Q: The target is a YlmC/YmxH family sporulation protein from Halobacteroidaceae.

Target sequence: MMRTSELETKEVINIDTGQQLGMILDVDINLNNGQIKGLVVPKDHQKVFSFFGKAEETYIPWSDIYKIGEDVILVKLEAEEVTPELTE

Starting minibinder: SNGEPVNVEGISPAEARRIIAMFRRQAAEAERRGDLRRLRLTEATLRALYELHQDVIEAEAARRNQ

Modelled complex:
């Protein structure tokens, strides 16, 4: 059995890019069935240097969670969104 | 669902091999830099990947024997 407080102690790792995304900011729960729908994490700990209040958060659907380990949560996120924001 | 809400699919052995190799390189870099927290997290990541992908471990061992 896993409690949401246990998730808060783990660091989220994007296995597609190798980035350490940081710790969970929030847990999204389906109140109808009590299942976790997803996790909210920082977008990129190395690029936390935000541009004028852009929320540095990424939503990870439960289907993108690869494994929940003791110290880490492995997720599979596509990396294509990391760069384009600079052109706008 | 039977109480295990983790969905794991769609990663081929070749993709898993690339991911594992990437984290092995990151672990070496963290060790060289003395970044013990990053090293610990990267090693925990590798352990979790190996637990899921025992077939990748077997294929990697066969390749190393070459």
């Amino acid at each position: 059995m896993m409690r949401t407080s246990e998730l808060e102690t783990k660091e989220v790792i994007n296995i597609d890019t190798g980035q350490q995304l940081g710790m969970i900011l929030d847990v999204d729960i389906n109140l109808n069935n009590g299942q976790i729908k997803g996790l909210v994490v920082p977008k990129d700990h190395q690029k936390v240097f935000s541009f004028f209040g852009k929320a540095e958060e990424t939503y990870i659907p439960w289907s993108d969670i690869y494994k929940i380990g003791e110290d880490v949560i492995l997720v599979k996120l596509e990396a294509e969104e990391v760069t384009p924001e600079l052109t706008e | 669902s039977n109480g295990e809400p983790v969905n794991v699919e769609g990663i081929s052995p070749a993709e898993a091999r690339r991911i594992i190799a990437m984290f092995r390189r990151q672990a070496a870099e963290a060790e060289r830099r003395g970044d013990l927290r990053r090293l610990r997290l990267t090693e925990a990541t590798l352990r979790a990947l190996y637990e899921l992908h025992q077939d990748v471990i077997e294929a990697e061992a066969a390749r190393r024997n070459q």

A: All structures and effects on binding here are computed, not measured.

Q: The first trial makes P5S and R38G. Binder Pro5 rests on target Trp62 with a backbone hydrogen bond, and binder Arg38 grazes target Gln20. What happens?

A: Predicted affinity holds steady, so the starting design remains the template, the best design so far. Ser5 has no lasting contact, suggesting that proline's contacts are dispensable.

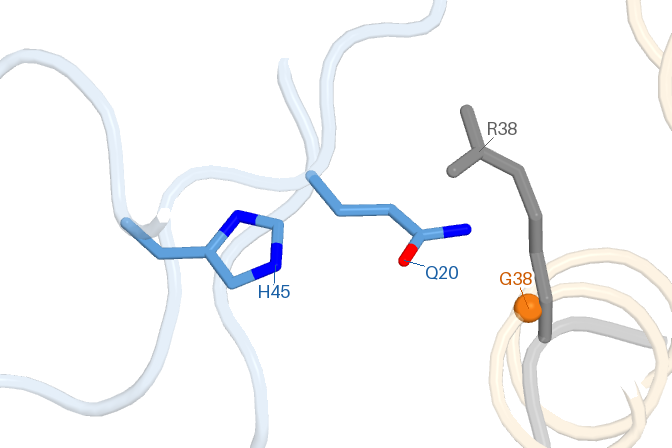
R38G near target Gln20 and His45, with the old side chain gray, the new orange and target residues blue. Throughout, dashed lines are the polar contacts of just the one model drawn; some don't hold up in repeat predictions, and the text doesn't count them.

Q: What about F23M, L41H and H53I? Phe23 covers target Ile13, Ile15 and Gly18, Leu41 meets target Glu11, Gln20 and Val72, and His53 hydrogen-bonds to target Tyr66.

A: Predicted affinity decreases sharply, and the binder cannot be placed reliably. Disrupted nonpolar packing is plausible, but no single mutation can be blamed.

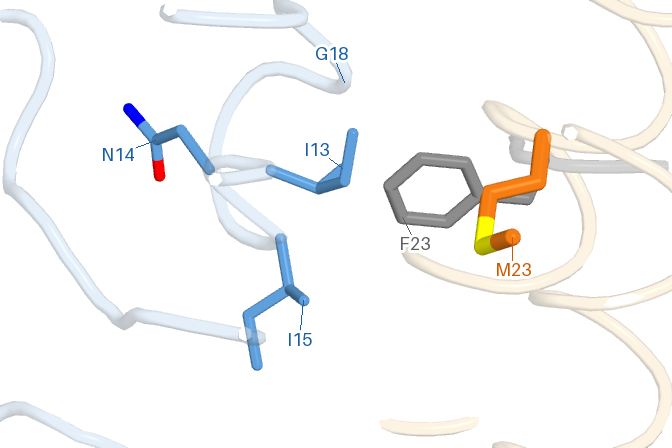
F23M overlaid on the template's pose, with target Ile13, Ile15 and Gly18.

Q: And P5H, R18S and R38G? Pro5 touches target Trp62, Arg38 brushes target Gln20, and Arg18 has no steady partner.

A: No real change is expected, and the template stays. His5 still meets target Trp62, and binder Asn7 gains a backbone hydrogen bond with target Tyr66. Neither arginine seems essential.

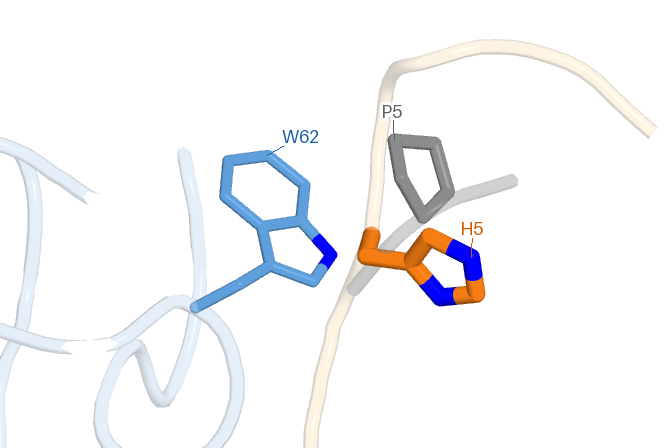
P5H beside target Trp62.

Q: How do E15D, M22I and R38M fare? Glu15 forms a salt bridge with target Lys76, Met22 lies against target Thr17 and Gly18, and Arg38 skims target Gln20.

A: They are expected to hurt. Met38 packs against target Gln20, but Asp15 loses the bridge and Ile22 makes only glancing contact. The shorter side chains probably lack reach.

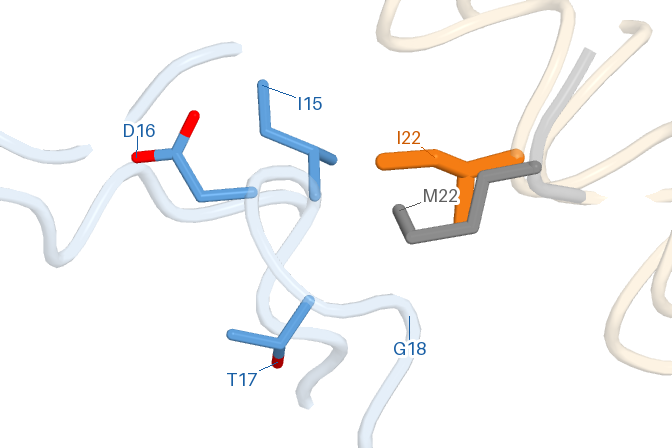
M22I with target Asp16, Thr17 and Gly18.

Q: What of V6D and R40K? Val6 touches target Trp62 and Ile68, while Arg40 pairs with target Asp71.

A: Predicted affinity is about the same, so neither is kept. Asp6 has no stable contact and Lys40 hardly reaches target Asp71, suggesting the original contacts add little to this template.

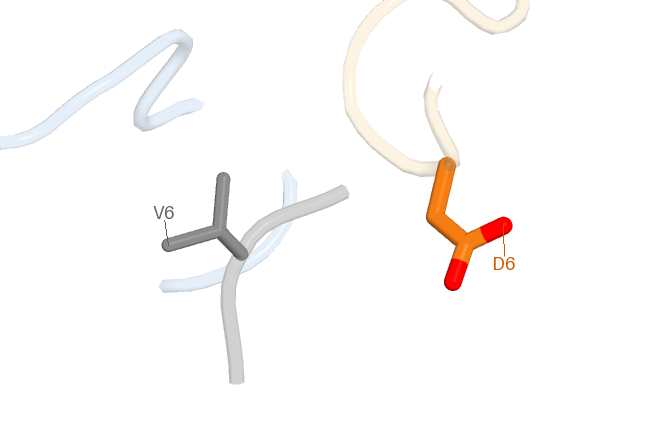
V6D, with the old binder overlaid on the new pose.

Q: Next come R40H, A48L and H53Y. Arg40 bridges to target Asp71, Ala48 sits on target Lys67 and Leu74, and His53 bonds to target Tyr66. The result?

A: Predicted affinity increases, and this becomes the template. His40 hydrogen-bonds to target Asp71, Leu48 additionally reaches target Gly69, and Tyr53 loses steady contact. Binder Asn7 settles against target Tyr66. Added packing may explain the gain, though no mutation is isolated.

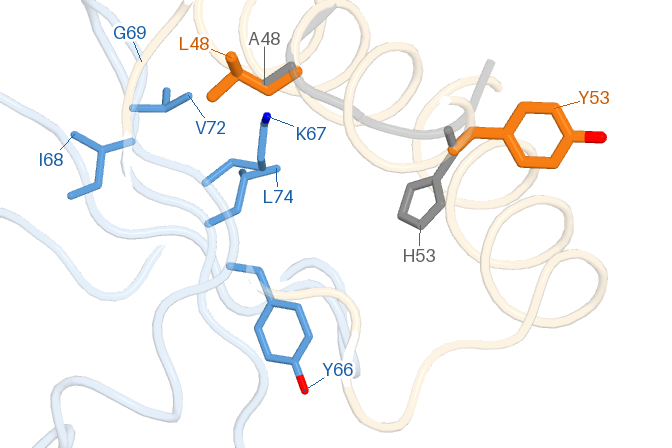
A48L and H53Y with target Tyr66, Lys67, Gly69 and Leu74.

Q: What about I19M, T45L and L49W? Ile19 contacts target Ile15, and both Thr45 and Leu49 contact target Leu74.

A: They are expected to hurt badly, with no dependable pose emerging. Larger side chains may crowd a closely fitted nonpolar patch.

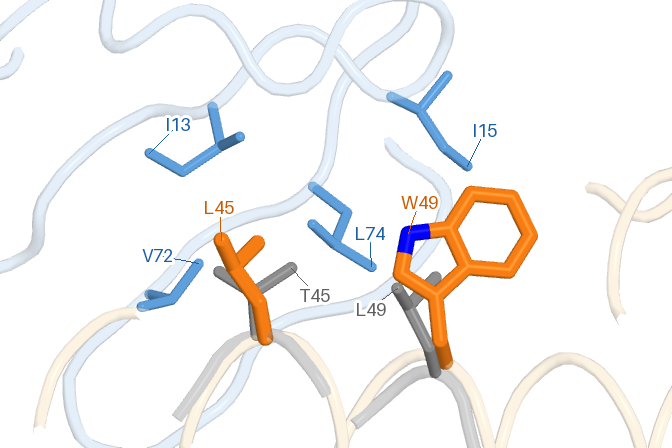
T45L and L49W with target Ile13, Ile15, Val72 and Leu74.

Q: And N7R, R38Y and L52F? Asn7 hydrogen-bonds to the backbone of target Ser63, Asn7 and Leu52 touch target Tyr66, and Arg38 grazes target Gln20.

A: Predicted affinity decreases. Tyr38 leans on target Gln20, but Arg7 disengages, Phe52 makes only faint contact, and binder Glu9 loses a backbone hydrogen bond to target Tyr66. Bulkier residues may fit poorly around that tyrosine.

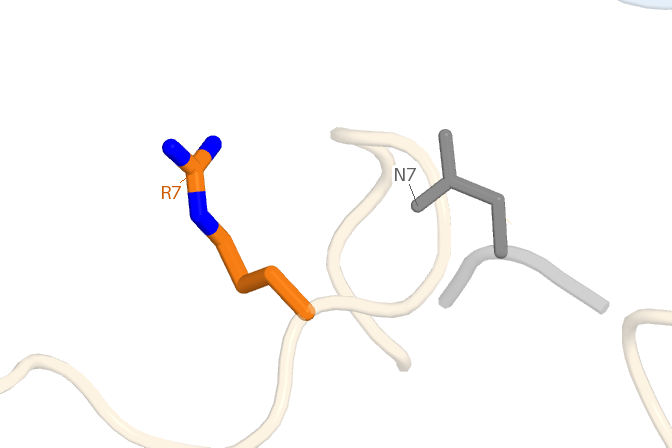
N7R, with the old binder overlaid on the new pose.

Q: What follows from E4Y and L48A? Glu4 brushes target Ile68, and Leu48 covers target Lys67, Gly69 and Leu74.

A: The pair is expected to help and is carried forward. Binder Tyr4 and Asn7 form backbone hydrogen bonds with target Ile68 and Ile65, respectively, while Ala48 retains only target Leu74. Strand pairing may outweigh the losses, which include contacts with target Gly18.

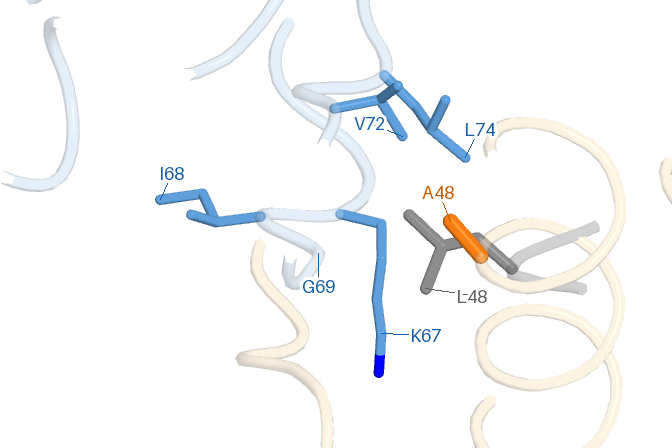
L48A with target Lys67, Gly69 and Leu74.

Q: How about G3A, P5S and H40R? Gly3 skims target Lys67 and Ile68, Pro5 skims target Tyr66 and Lys67, and His40 now lacks a steady partner.

A: Predicted affinity increases, giving a new template. Ser5 hydrogen-bonds to target Lys67, Ala3 remains peripheral, and Arg40 is unengaged. Binder Asn7 trades its backbone pairing for other hydrogen bonds to the backbone of target Trp62 and Ile65. P5S accompanies no gain in the first trial, so any benefit may depend on the paired strand.

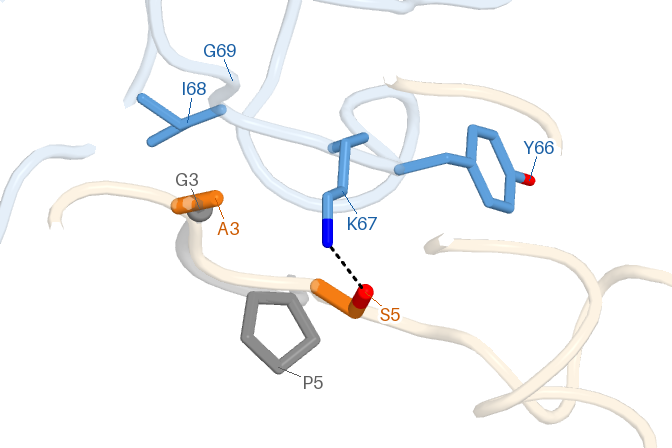
G3A and P5S with target Tyr66, Lys67, Ile68 and Gly69.

Q: And Y4E with V6L? Tyr4 touches target Met2 and pairs with target Ile68; Val6 touches target Trp62 and pairs with target Tyr66.

A: The predicted effect is neutral, leaving the template unchanged. Glu4 loses target Met2, while Leu6 adds target Ile65 and Ile68. Both backbone bonds survive, which may matter more than either side chain.

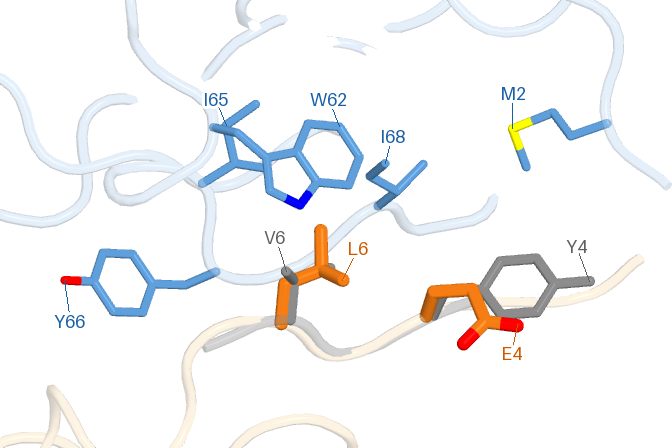
V6L and Y4E with target Met2, Trp62, Tyr66 and Ile68.

Q: What do Y4Q, L41H and L49I do? Tyr4 meets target Met2 and Ile68, Leu41 target Glu11 and Gln20, and Leu49 target Leu74.

A: They are expected to hurt. Gln4 keeps the backbone bond but loses target Met2, Ile49 retains target Leu74, and His41 barely engages. Looser packing at binder position 41 is one possible cause.

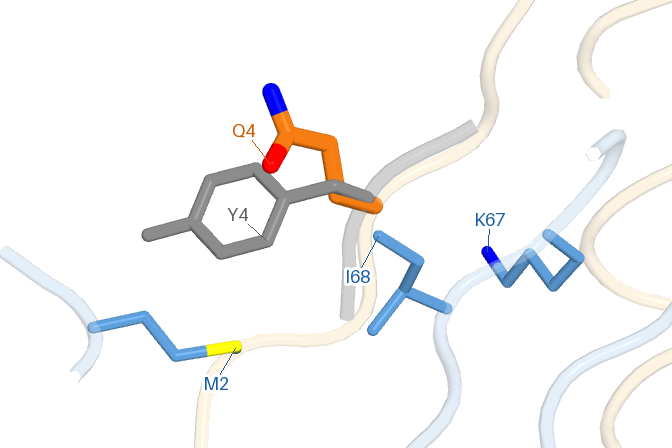
Y4Q with target Met2, Lys67 and Ile68.

Q: And L41F, A48T and L49F? Leu41 lies against target Glu11 and Gln20, and the other two against target Leu74.

A: Predicted affinity decreases. Phe41 loses target Gln20, though Thr48 adds target Lys67 and Val72, and Phe49 adds target Ile15. Contacts around the binder's strand also shift, and this mixture offers no clear explanation.

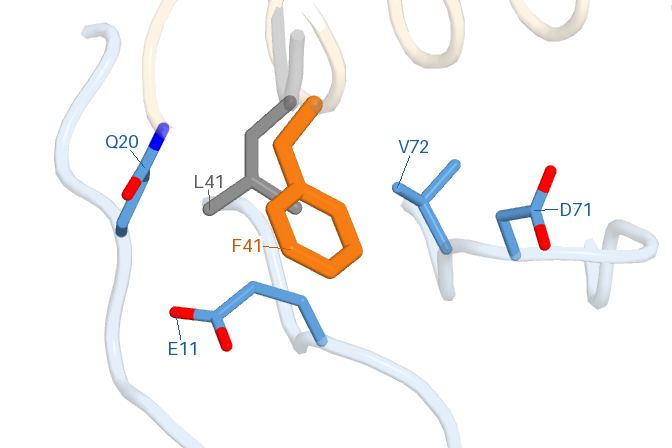
L41F with target Glu11, Gln20 and Val72.

Q: What about N7M, F23D and E51Y? Asn7 bonds to target Trp62 and Ile65, Phe23 covers target Ile13, Ile15 and Gly18, and Glu51 bridges to target Lys67.

A: A large decrease in affinity is predicted, without a trustworthy pose. Placing a charge against isoleucines is probably costly, though removing the polar contacts could also contribute.

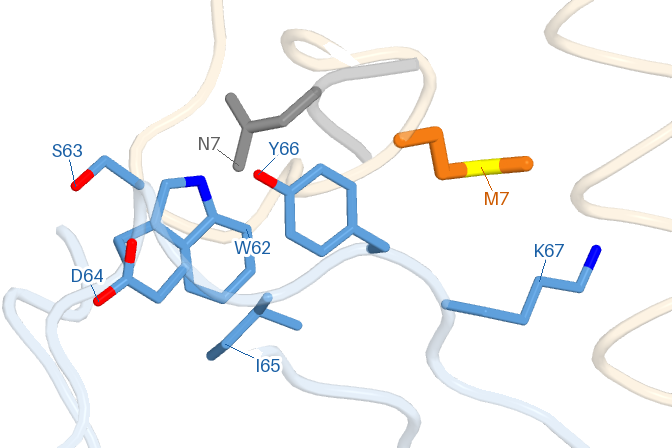
N7M overlaid on the template's pose, with target Trp62, Ser63, Ile65 and Tyr66.

Q: How do S5V, I11Q and M22A fare? Ser5 bonds to target Lys67, Ile11 rests on target Tyr66 and Lys76, and Met22 on target Thr17.

A: Together they are expected to hurt. Val5 lacks serine's hydrogen bond, Gln11 keeps only target Tyr66, and Ala22 loses contact. Binder Asn7 also loses its hydrogen bonds, so several losses probably add up.

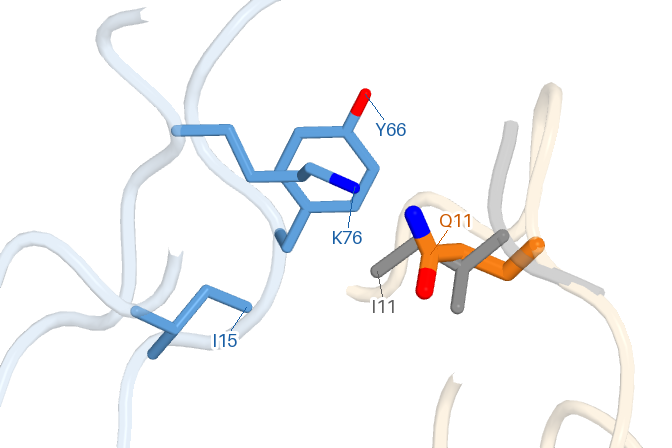
I11Q with target Ile15, Tyr66 and Lys76.

Q: And E15R with M22F? Glu15 bridges to target Lys76 but sits near the like-charged target Asp16; Met22 touches target Thr17.

A: Predicted affinity decreases, although Arg15 bridges to target Asp16 and Phe22 adds target Thr83 and Leu86. Target Lys76 loses both its bridge and its contact with binder Ile11, suggesting it is the more valuable partner.

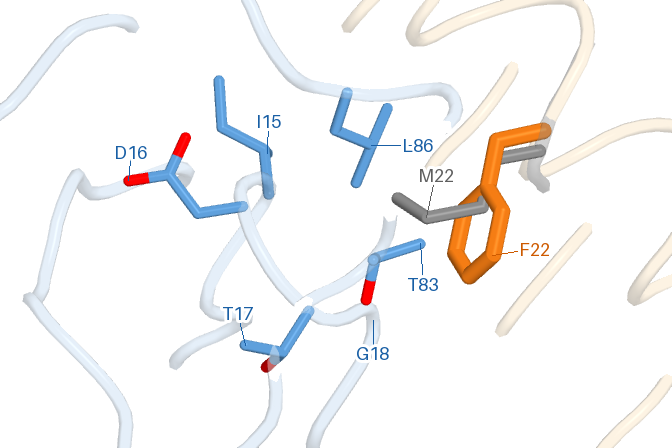
M22F with target Thr17, Thr83 and Leu86.

Q: What about Y4E and I11K? Tyr4 contacts target Met2 and Ile68, and Ile11 contacts target Tyr66 and Lys76.

A: These mutations are expected to hurt. Neither new residue holds a contact, and binder Ser5 and Val6 lose their hydrogen bonds. Since Y4E is tolerated alongside V6L, repulsion between binder Lys11 and target Lys76 is a suspect, though Leu6 may compensate in that earlier trial.

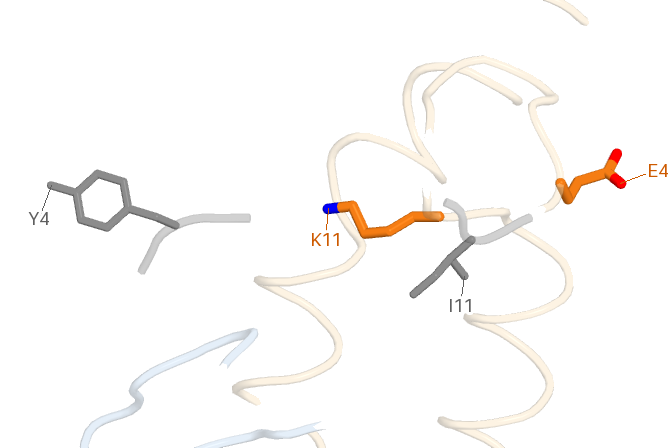
Y4E and I11K, with the old binder overlaid on the new pose.

Q: Which design comes out best overall?

A: The template from the G3A, P5S and H40R trial, with predicted affinity far above the start. Its net mutations are G3A, E4Y, P5S and H53Y.

Final sequence: SNAYSVNVEGISPAEARRIIAMFRRQAAEAERRGDLRRLRLTEATLRALYELYQDVIEAEAARRNQ

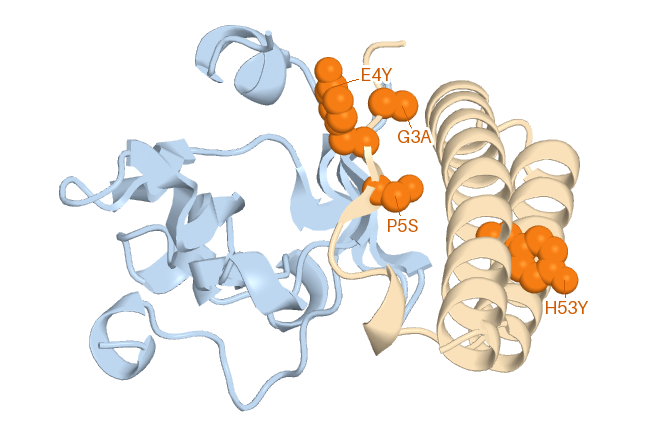
The final complex, with the target pale blue, the binder pale orange and side chains differing from the start as orange spheres.

Q: What does this target want from a binder?

A: The predictions favor a strand whose positions 4 and 6 pair with the backbone of target Ile68 and Tyr66, with some freedom in their side chains. Small polar residues, binder Ser5 and Asn7, add hydrogen bonds.

They also favor closely fitted nonpolar side chains: Ile19 and Phe23 on target Ile15, Met22 on target Thr17, Leu41 by target Glu11 and Gln20, Ala48 and Leu49 on target Leu74, and Ile11 and Leu52 on target Tyr66. Complementary charges surround them, with binder Glu15 facing target Lys76, binder Glu51 and Asp55 facing target Lys67, and binder Arg47 facing target Asp71.

The predictions disfavor polar replacements for binder Ile11, replacing binder Glu15, Phe23 or Leu41, and aromatic bulk at binder positions 49 and 52. Because the mutations come in groups, each individual preference remains an inference.